# Mutating a nanobody against leucine-rich repeat-containing protein 57

The target is leucine-rich repeat-containing protein 57 from Rotaria, possibly one domain of it: MVNLKNLSVRNNQIAQLPDCFGQLKKLENIQLAQNQLRSLPSSFASLNSLRQLVLSNNSFTTIPESILKLTNLQLLDLSSNQITQIPDQIQAIQVDELNLNDNRIAKISEHIRLCPRLKTLRIDRNNLALDTIPAGLLTDSNLSLLSYEGNRFDAKAFQGKEGYEQVIANWLI

Starting nanobody, numbered sequentially along the chain: EVQLVESGGGLVQTGDSLRLSCAASGSLSGVDLAAWFRQAPGKQRELVARVFASGRTDYADFAKVRFTISRDTAKQTVYLQMSSLRPEDTAVYYCAVFRGGNQYWGQGTQVTVSS

In silico complex, binder last:
Amino acid sequence: MVNLKNLSVRNNQIAQLPDCFGQLKKLENIQLAQNQLRSLPSSFASLNSLRQLVLSNNSFTTIPESILKLTNLQLLDLSSNQITQIPDQIQAIQVDELNLNDNRIAKISEHIRLCPRLKTLRIDRNNLALDTIPAGLLTDSNLSLLSYEGNRFDAKAFQGKEGYEQVIANWLI
Amino acid sequence: EVQLVESGGGLVQTGDSLRLSCAASGSLSGVDLAAWFRQAPGKQRELVARVFASGRTDYADFAKVRFTISRDTAKQTVYLQMSSLRPEDTAVYYCAVFRGGNQYWGQGTQVTVSS
Repeated sequence: MVNLKNLSVRNNQIAQLPDCFGQLKKLENIQLAQNQLRSLPSSFASLNSLRQLVLSNNSFTTIPESILKLTNLQLLDLSSNQITQIPDQIQAIQVDELNLNDNRIAKISEHIRLCPRLKTLRIDRNNLALDTIPAGLLTDSNLSLLSYEGNRFDAKAFQGKEGYEQVIANWLI
Repeated sequence: EVQLVESGGGLVQTGDSLRLSCAASGSLSGVDLAAWFRQAPGKQRELVARVFASGRTDYADFAKVRFTISRDTAKQTVYLQMSSLRPEDTAVYYCAVFRGGNQYWGQGTQVTVSS
């Protein structure tokens, strides 16, 4: 049990995780999609081996603080939740892929440009207006992919935004 | 959401020309870029050419003189015109389209150039 590297508990109507999850220190991959989670236990911040976390199709309204403290996390999937913003604290996240598709995001902190390793950001089908996307995300970004469909602007409008051509030149992995 | 089908590959001789086509299932209007990649046996997939929404094109060094990428938004098709083909151009050629920042890939078409 404590040597477990991979855990999958998808589609199980789970509303809460027990505090003992923090004892699974060797976990590298956690799949918790299609549950009813609204929060994570604070002990999640102790999962120092965690590299991939899938929390899609849950009930989060904010990005959980314990996830922001995971320094080895590479992939975070929070798609299909009810998150309303990307907060200033996002700058601490170490992931190279952040999936926030299908949320309710209307605000992105300018600190997003300070993410040290972010290469893929997915923000399809949120509530973003063009002017709420920080210029620094495009002009100062090392993103290899930024998805943006289904917001309060069309592709032509986005393609006219400052920094667009800089980001798109990096979009070939 | 976008399906891509490549065609036009085949077996040809050194020095021949081929035109590859990539038919898209949806509109290419609003696409960020379209691109052709290739992958030879045992090699990494590599960019051949890309065309941006602005119409700007970029080419790999091996392709700059011999290959031309274009797109026809009325026909929802991306083309790669290849001339002066060499045995080292033998590869599976893949079409890719980026729309809204998302990547869509075709299944590939084989090009084999014999000496």

Nothing here is measured; all structures and outcomes are computed predictions.

1. For the F98Y/G101T variant, predicted affinity declines sharply. In the starting binder's CDR3, F98 rests against target W171, while G101 grazes target residues L145 to Y148 and W171. The variant cannot be placed reliably on the target, so neither mutation can be singled out. The starting nanobody remains the working design.

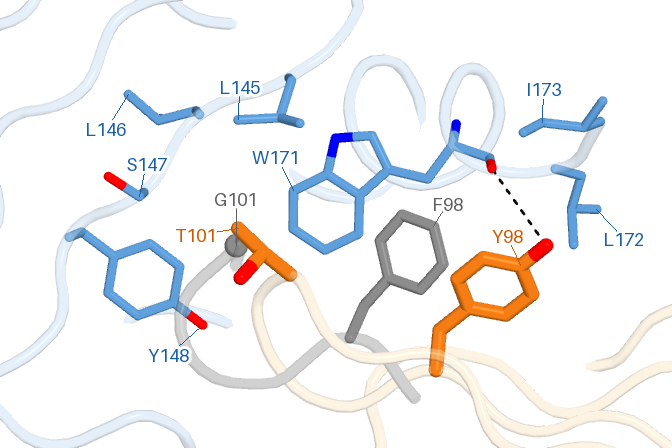
F98Y and G101T near target L145 to Y148 and W171, with old side chains gray, new ones orange and target residues blue. Here and below, any dashes link polar atoms that lie close in one sampled model; a bond that most other predictions lack is treated as absent in the text.

2. With G30W, the modelled association seems to hold. This CDR1 position hydrogen-bonds to target Q159 through its backbone, which tryptophan can do as well as glycine. The large ring finds no partner, although binder R50 and F52 gain contact with target A169. The mutation is not kept.

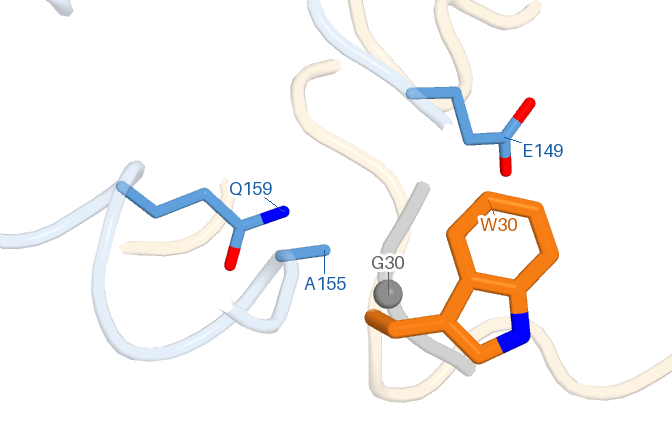
G30W beside target E149, A155 and Q159.

3. Engineered into the working design, D32Y and G101S greatly loosen predicted binding. In CDR1, D32 hydrogen-bonds to target Y148, Q159 and Y164 and lies against I168 and W171. A bulky tyrosine may disrupt that network, but the variant's placement is uncertain and the CDR3 mutation could also be responsible. Both are dropped.

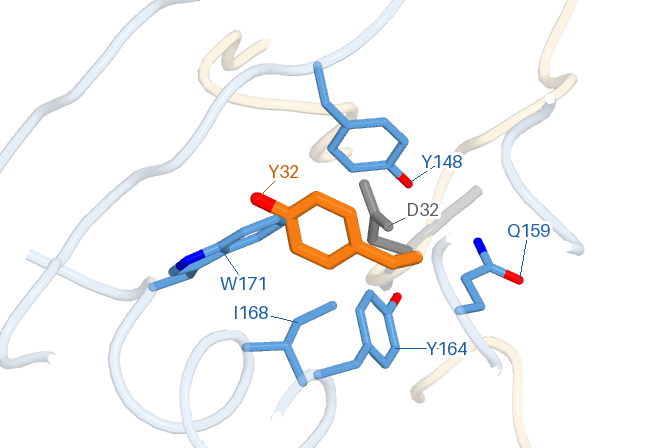
D32Y laid onto the earlier design's pose, among target Y148, Q159, Y164, I168 and W171.

4. For the F98L/G101P variant, computed affinity falls steeply. Leucine removes the aromatic ring that meets target W171, and proline restricts the CDR3 backbone where glycine runs close to the target's L145 to S147 strand. Either could matter, and no dependable structure emerges to distinguish them. Neither is retained.

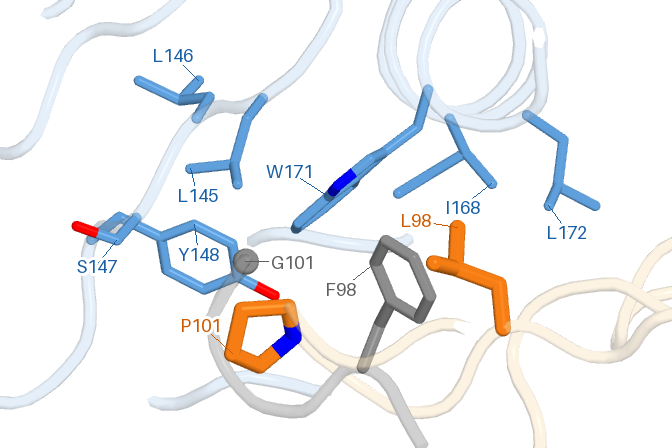
F98L and G101P near target L145 to Y148, W171 and L172.

5. With G100R and G101Y, the predicted association deteriorates severely. Binder G100 normally forms a backbone-to-backbone hydrogen bond with target Y148. Replacing adjacent glycines with large residues may crowd this close approach, though the model settles on no clear arrangement. The working design is unchanged.

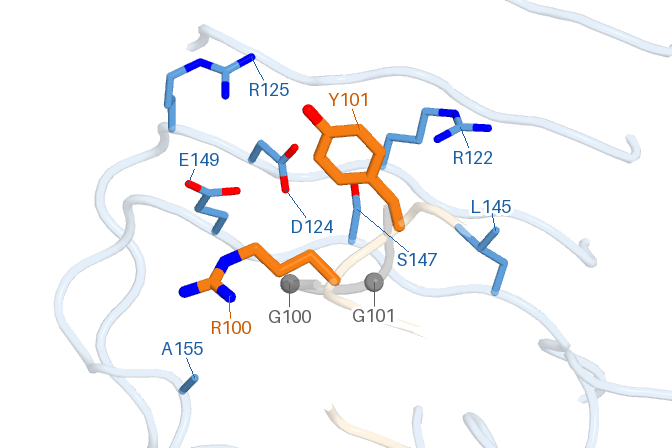
G100R and G101Y near target R122, D124, L145, S147 and E149.

6. Introduced alone, G100Y tightens predicted binding. Tyrosine keeps the backbone bond to target Y148 and adds packing against Y148, E149 and A155, suggesting that its ring covers surface that glycine leaves bare. The backbone bond to target Q159 moves from binder G30 to V31, while binder L33 loses target I168 and binder N102 loses its bond to target R122. G100Y joins the working design.

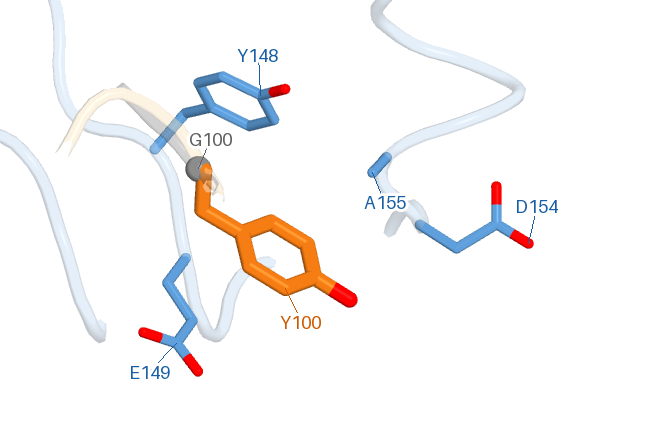
G100Y beside target Y148, E149, D154 and A155.

7. For the A53S variant, predicted affinity holds steady. In CDR2, alanine only brushes target Q159, whereas serine hydrogen-bonds to it. A new hydrogen bond can bring little net gain because both partners give up bonds to water, which may be the case here. Alanine stays.

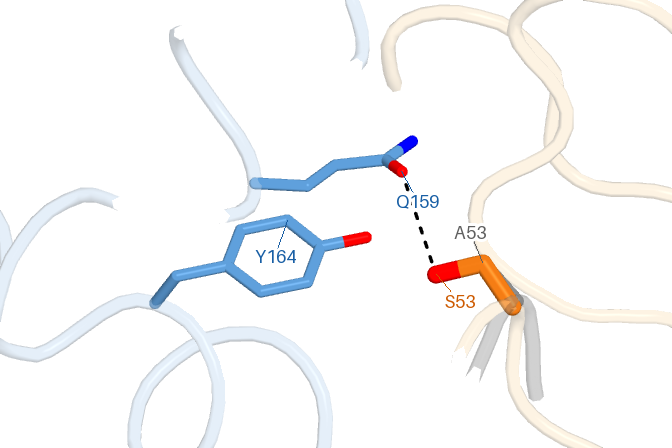
A53S beside target Q159 and Y164.

8. With R50Y and Y100K, the modelled association weakens greatly. The step removes the CDR2 arginine that hydrogen-bonds to the backbone of target W171, along with the CDR3 ring lying against target Y148, E149 and A155. Both losses are plausible causes, but the variant has no trustworthy binding geometry. Neither mutation is kept.

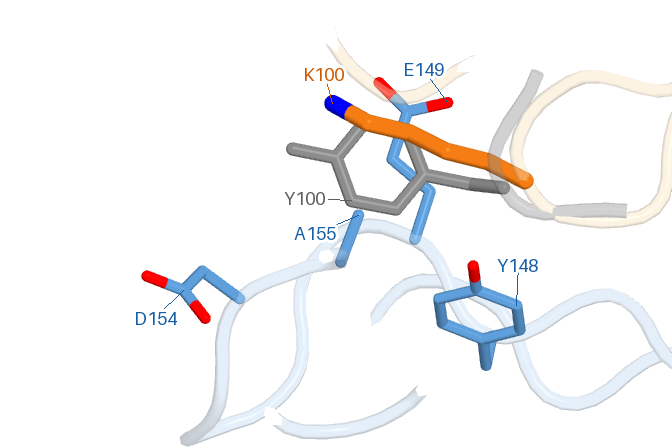
Y100K beside target Y148, E149, D154 and A155.

9. Built into the working design, F98Q and Y100V markedly loosen computed binding. Glutamine puts a polar group where binder F98 meets the hydrophobic target residues W171 and L172, and valine probably lacks the reach of Y100. The new contacts cannot be established, and both mutations are set aside.

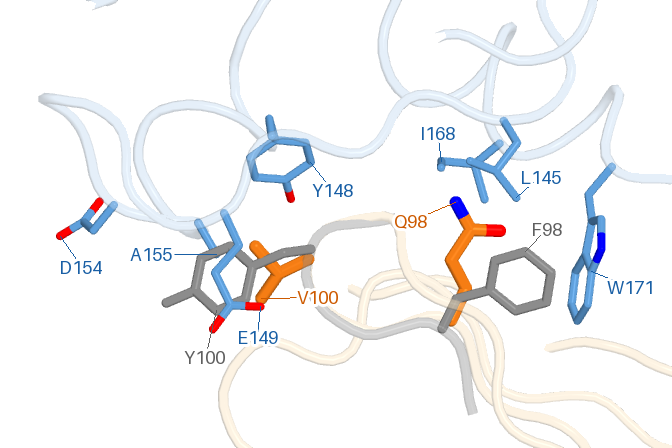
F98Q and Y100V near target Y148, E149, A155 and W171.

10. For the Y100R variant, predicted affinity drops sharply. Arginine retains the backbone bond and packing with target Y148, and still touches E149, but loses A155. Binder V31 and R50 also lose their bonds to target Q159 and W171, respectively, and gains such as a bond from binder S54 to target E165 do not compensate. Despite the acidic target residues nearby, this site appears to prefer tyrosine's ring to a flexible positive side chain. Y100 stays.

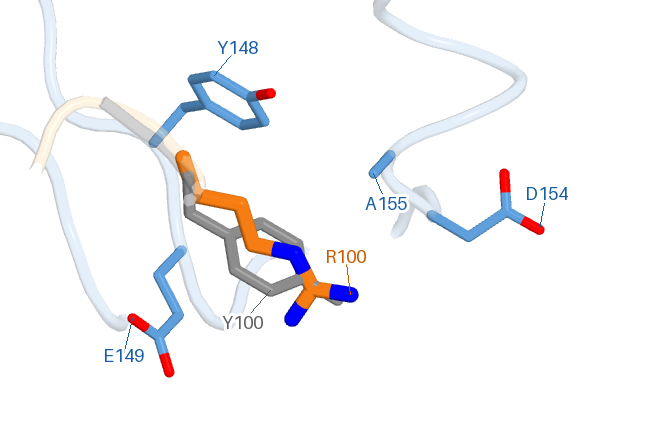
Y100R beside target Y148, E149, D154 and A155.

11. With S54T, the computed association seems unchanged. Both serine and threonine at this CDR2 position merely skim target E165, so the extra methyl group appears to add little. Binder R50 loses its bond to the backbone of target W171 without evident cost. The mutation is not carried forward.

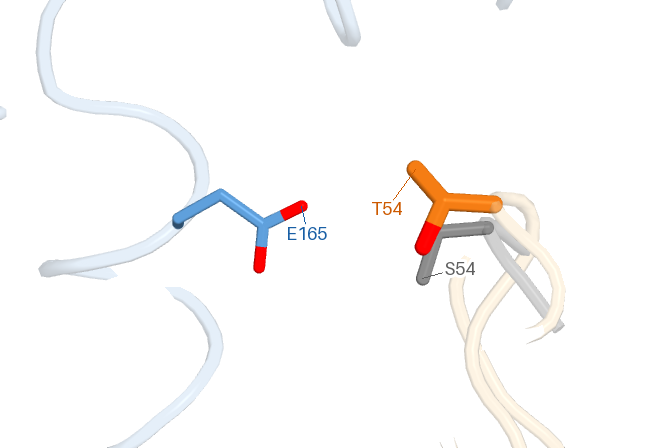
S54T beside target E165.

12. Added to the working design, G30D and F98I tighten predicted binding. Binder position 30 stays at the fringe, near target A155 and Q159, and isoleucine touches target W171 and L172 as phenylalanine does. Elsewhere, binder A96 and framework W105 now reach target L172, and framework F37 reaches target I173, while binder V31 loses its bond to target Q159. The smaller isoleucine may let the target's tail settle closer, but this step does not separate the two mutations. Both are adopted.

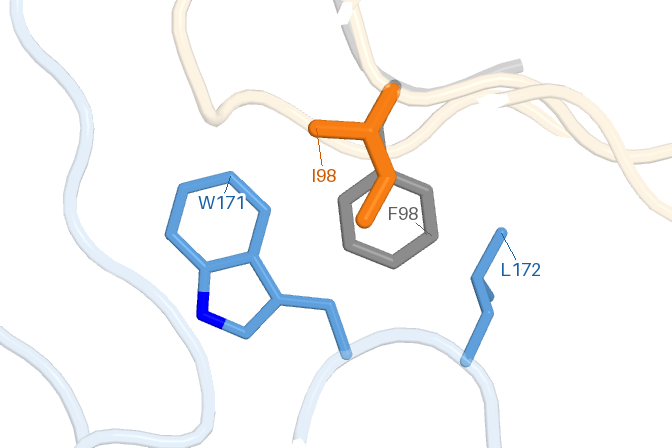
F98I beside target W171 and L172.

13. For the I98L/Y100H variant, modelled affinity declines. Leucine keeps target W171 but trades L172 for I168, and histidine keeps tyrosine's contacts except target D154. Binder D32 and R50 both lose their interactions with target W171. Exact shape therefore seems to matter even among similar side chains, though either mutation could account for the decline. Neither is kept.

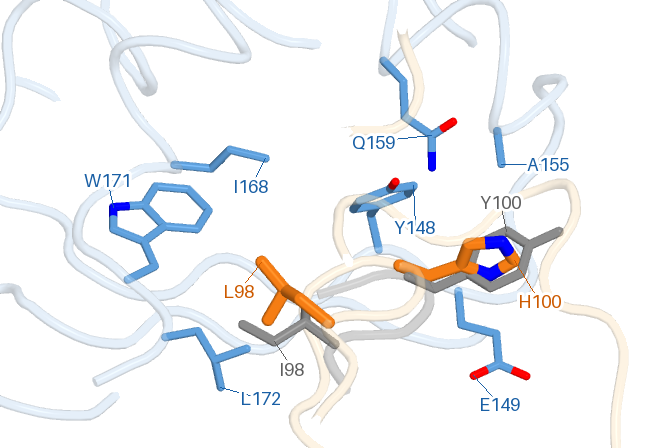
I98L and Y100H near target Y148, E149, I168, W171 and L172.

14. With Q103E, the predicted association seems to hold. Glutamine and glutamate at this CDR3 position both lean on target L172. Their nearly identical shapes probably make the same contact regardless of charge. The working design keeps glutamine.

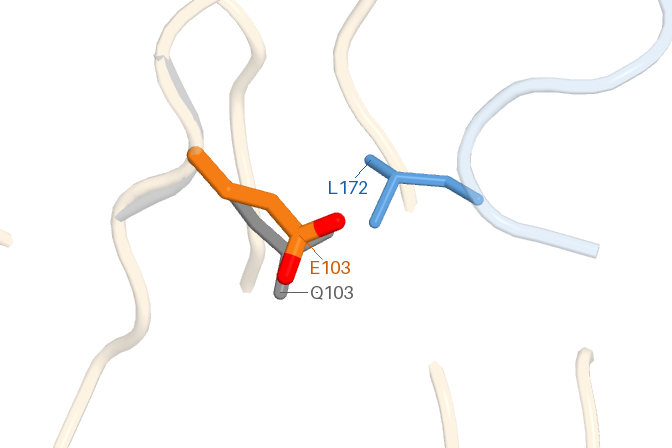
Q103E beside target L172.

15. Engineered into the working design, Y100E and G101M greatly loosen modelled binding. Glutamate replaces the ring with a negative charge near target E149 and D154, while methionine adds bulk beside the target strand. Repulsion and crowding are both possible, but no reliable complex is available to confirm either. Both mutations are dropped.

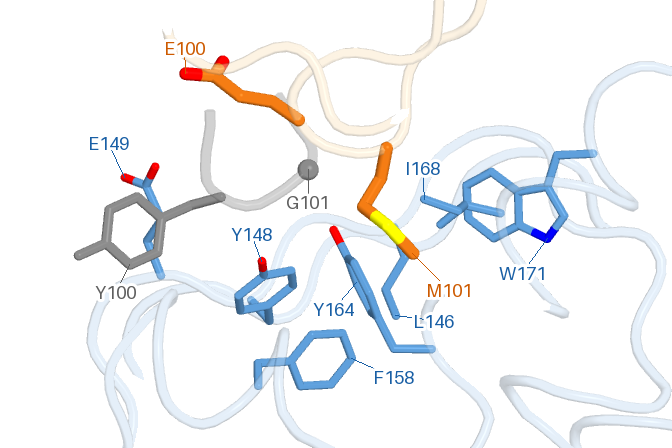
Y100E and G101M near target L146, Y148, E149 and W171.

16. For the D30S/I98Q variant, expected affinity falls steeply. Serine, like aspartate, makes only glancing contact with target A155 and Q159. Glutamine keeps target W171 but shifts from L172 to I168; binder A96 also loses target L172, and binder D32 and R50 lose target W171. Polarity in this hydrophobic patch is the likelier cause, though it is not tested alone. The working design stands.

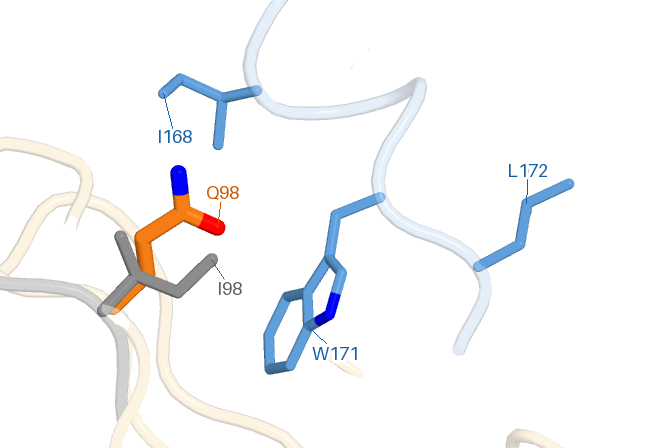
I98Q beside target I168, W171 and L172.

17. With D32S and A53F, the computed association deteriorates badly. Serine hydrogen-bonds to target Q159 and Y164 but lacks aspartate's contacts with target Y148 and W171. Phenylalanine gains packing against target Q159, Y164 and E165, while binder R50 loses its bond to target W171. Extra contact along the target helix apparently cannot offset the losses, or the new ring may itself displace the binder. Neither mutation is kept.

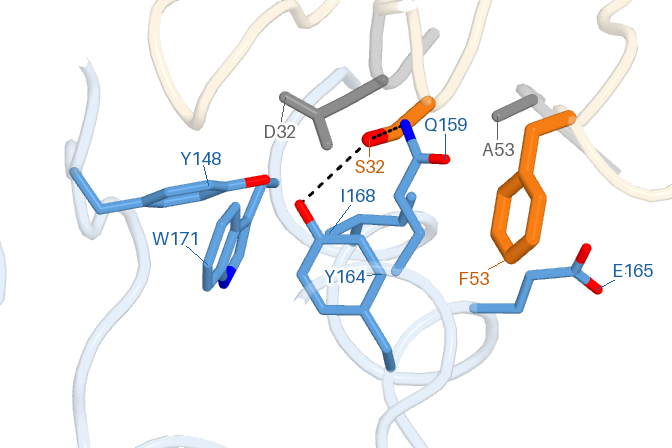
D32S and A53F among target Y148, Q159, Y164, E165 and W171.

The best design carries G30D, F98I and G100Y and is predicted to bind far better than the start: EVQLVESGGGLVQTGDSLRLSCAASGSLSDVDLAAWFRQAPGKQRELVARVFASGRTDYADFAKVRFTISRDTAKQTVYLQMSSLRPEDTAVYYCAVIRYGNQYWGQGTQVTVSS

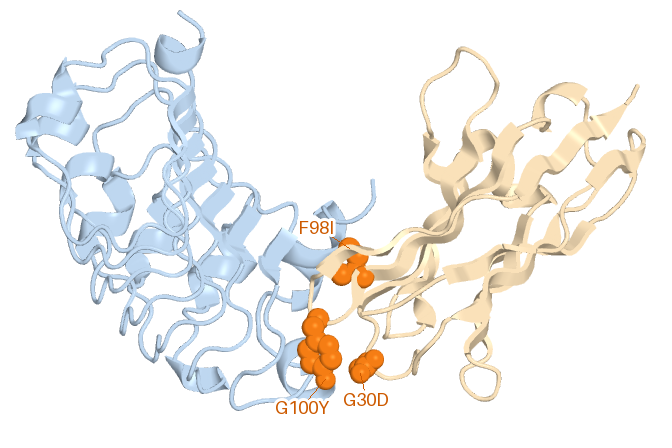
The whole final complex, with the target pale blue, the binder pale orange and the side chains from G30D, F98I and G100Y as orange spheres.

The predictions favor a binder that engages both the target's Y148 and E149 loop and its hydrophobic tail, W171 to I173. At the loop, the confidently modelled final interface uses binder Y100 for ring packing and a backbone bond, with binder R99 forming a salt bridge to target E149. At the tail, it uses a compact hydrophobic residue, binder I98, supported by L33, F37, A96, Q103 and W105.

Polar contacts complete the site: binder D32 bonds to target Y148 and Y164, binder R50 to the backbone of target A169 and W171, and binder N102 to target D124. On the target helix, binder R56 pairs with target E165 and binder F52 covers target I168.

The predictions favor keeping tyrosine at binder position 100, particularly over arginine. They also argue against replacing D32, R50 or G101, or placing a polar side chain at 98, although that evidence comes only from paired mutations. The single mutations tried at binder positions 30, 53, 54 and 103 are tolerated but bring no clear predicted gain.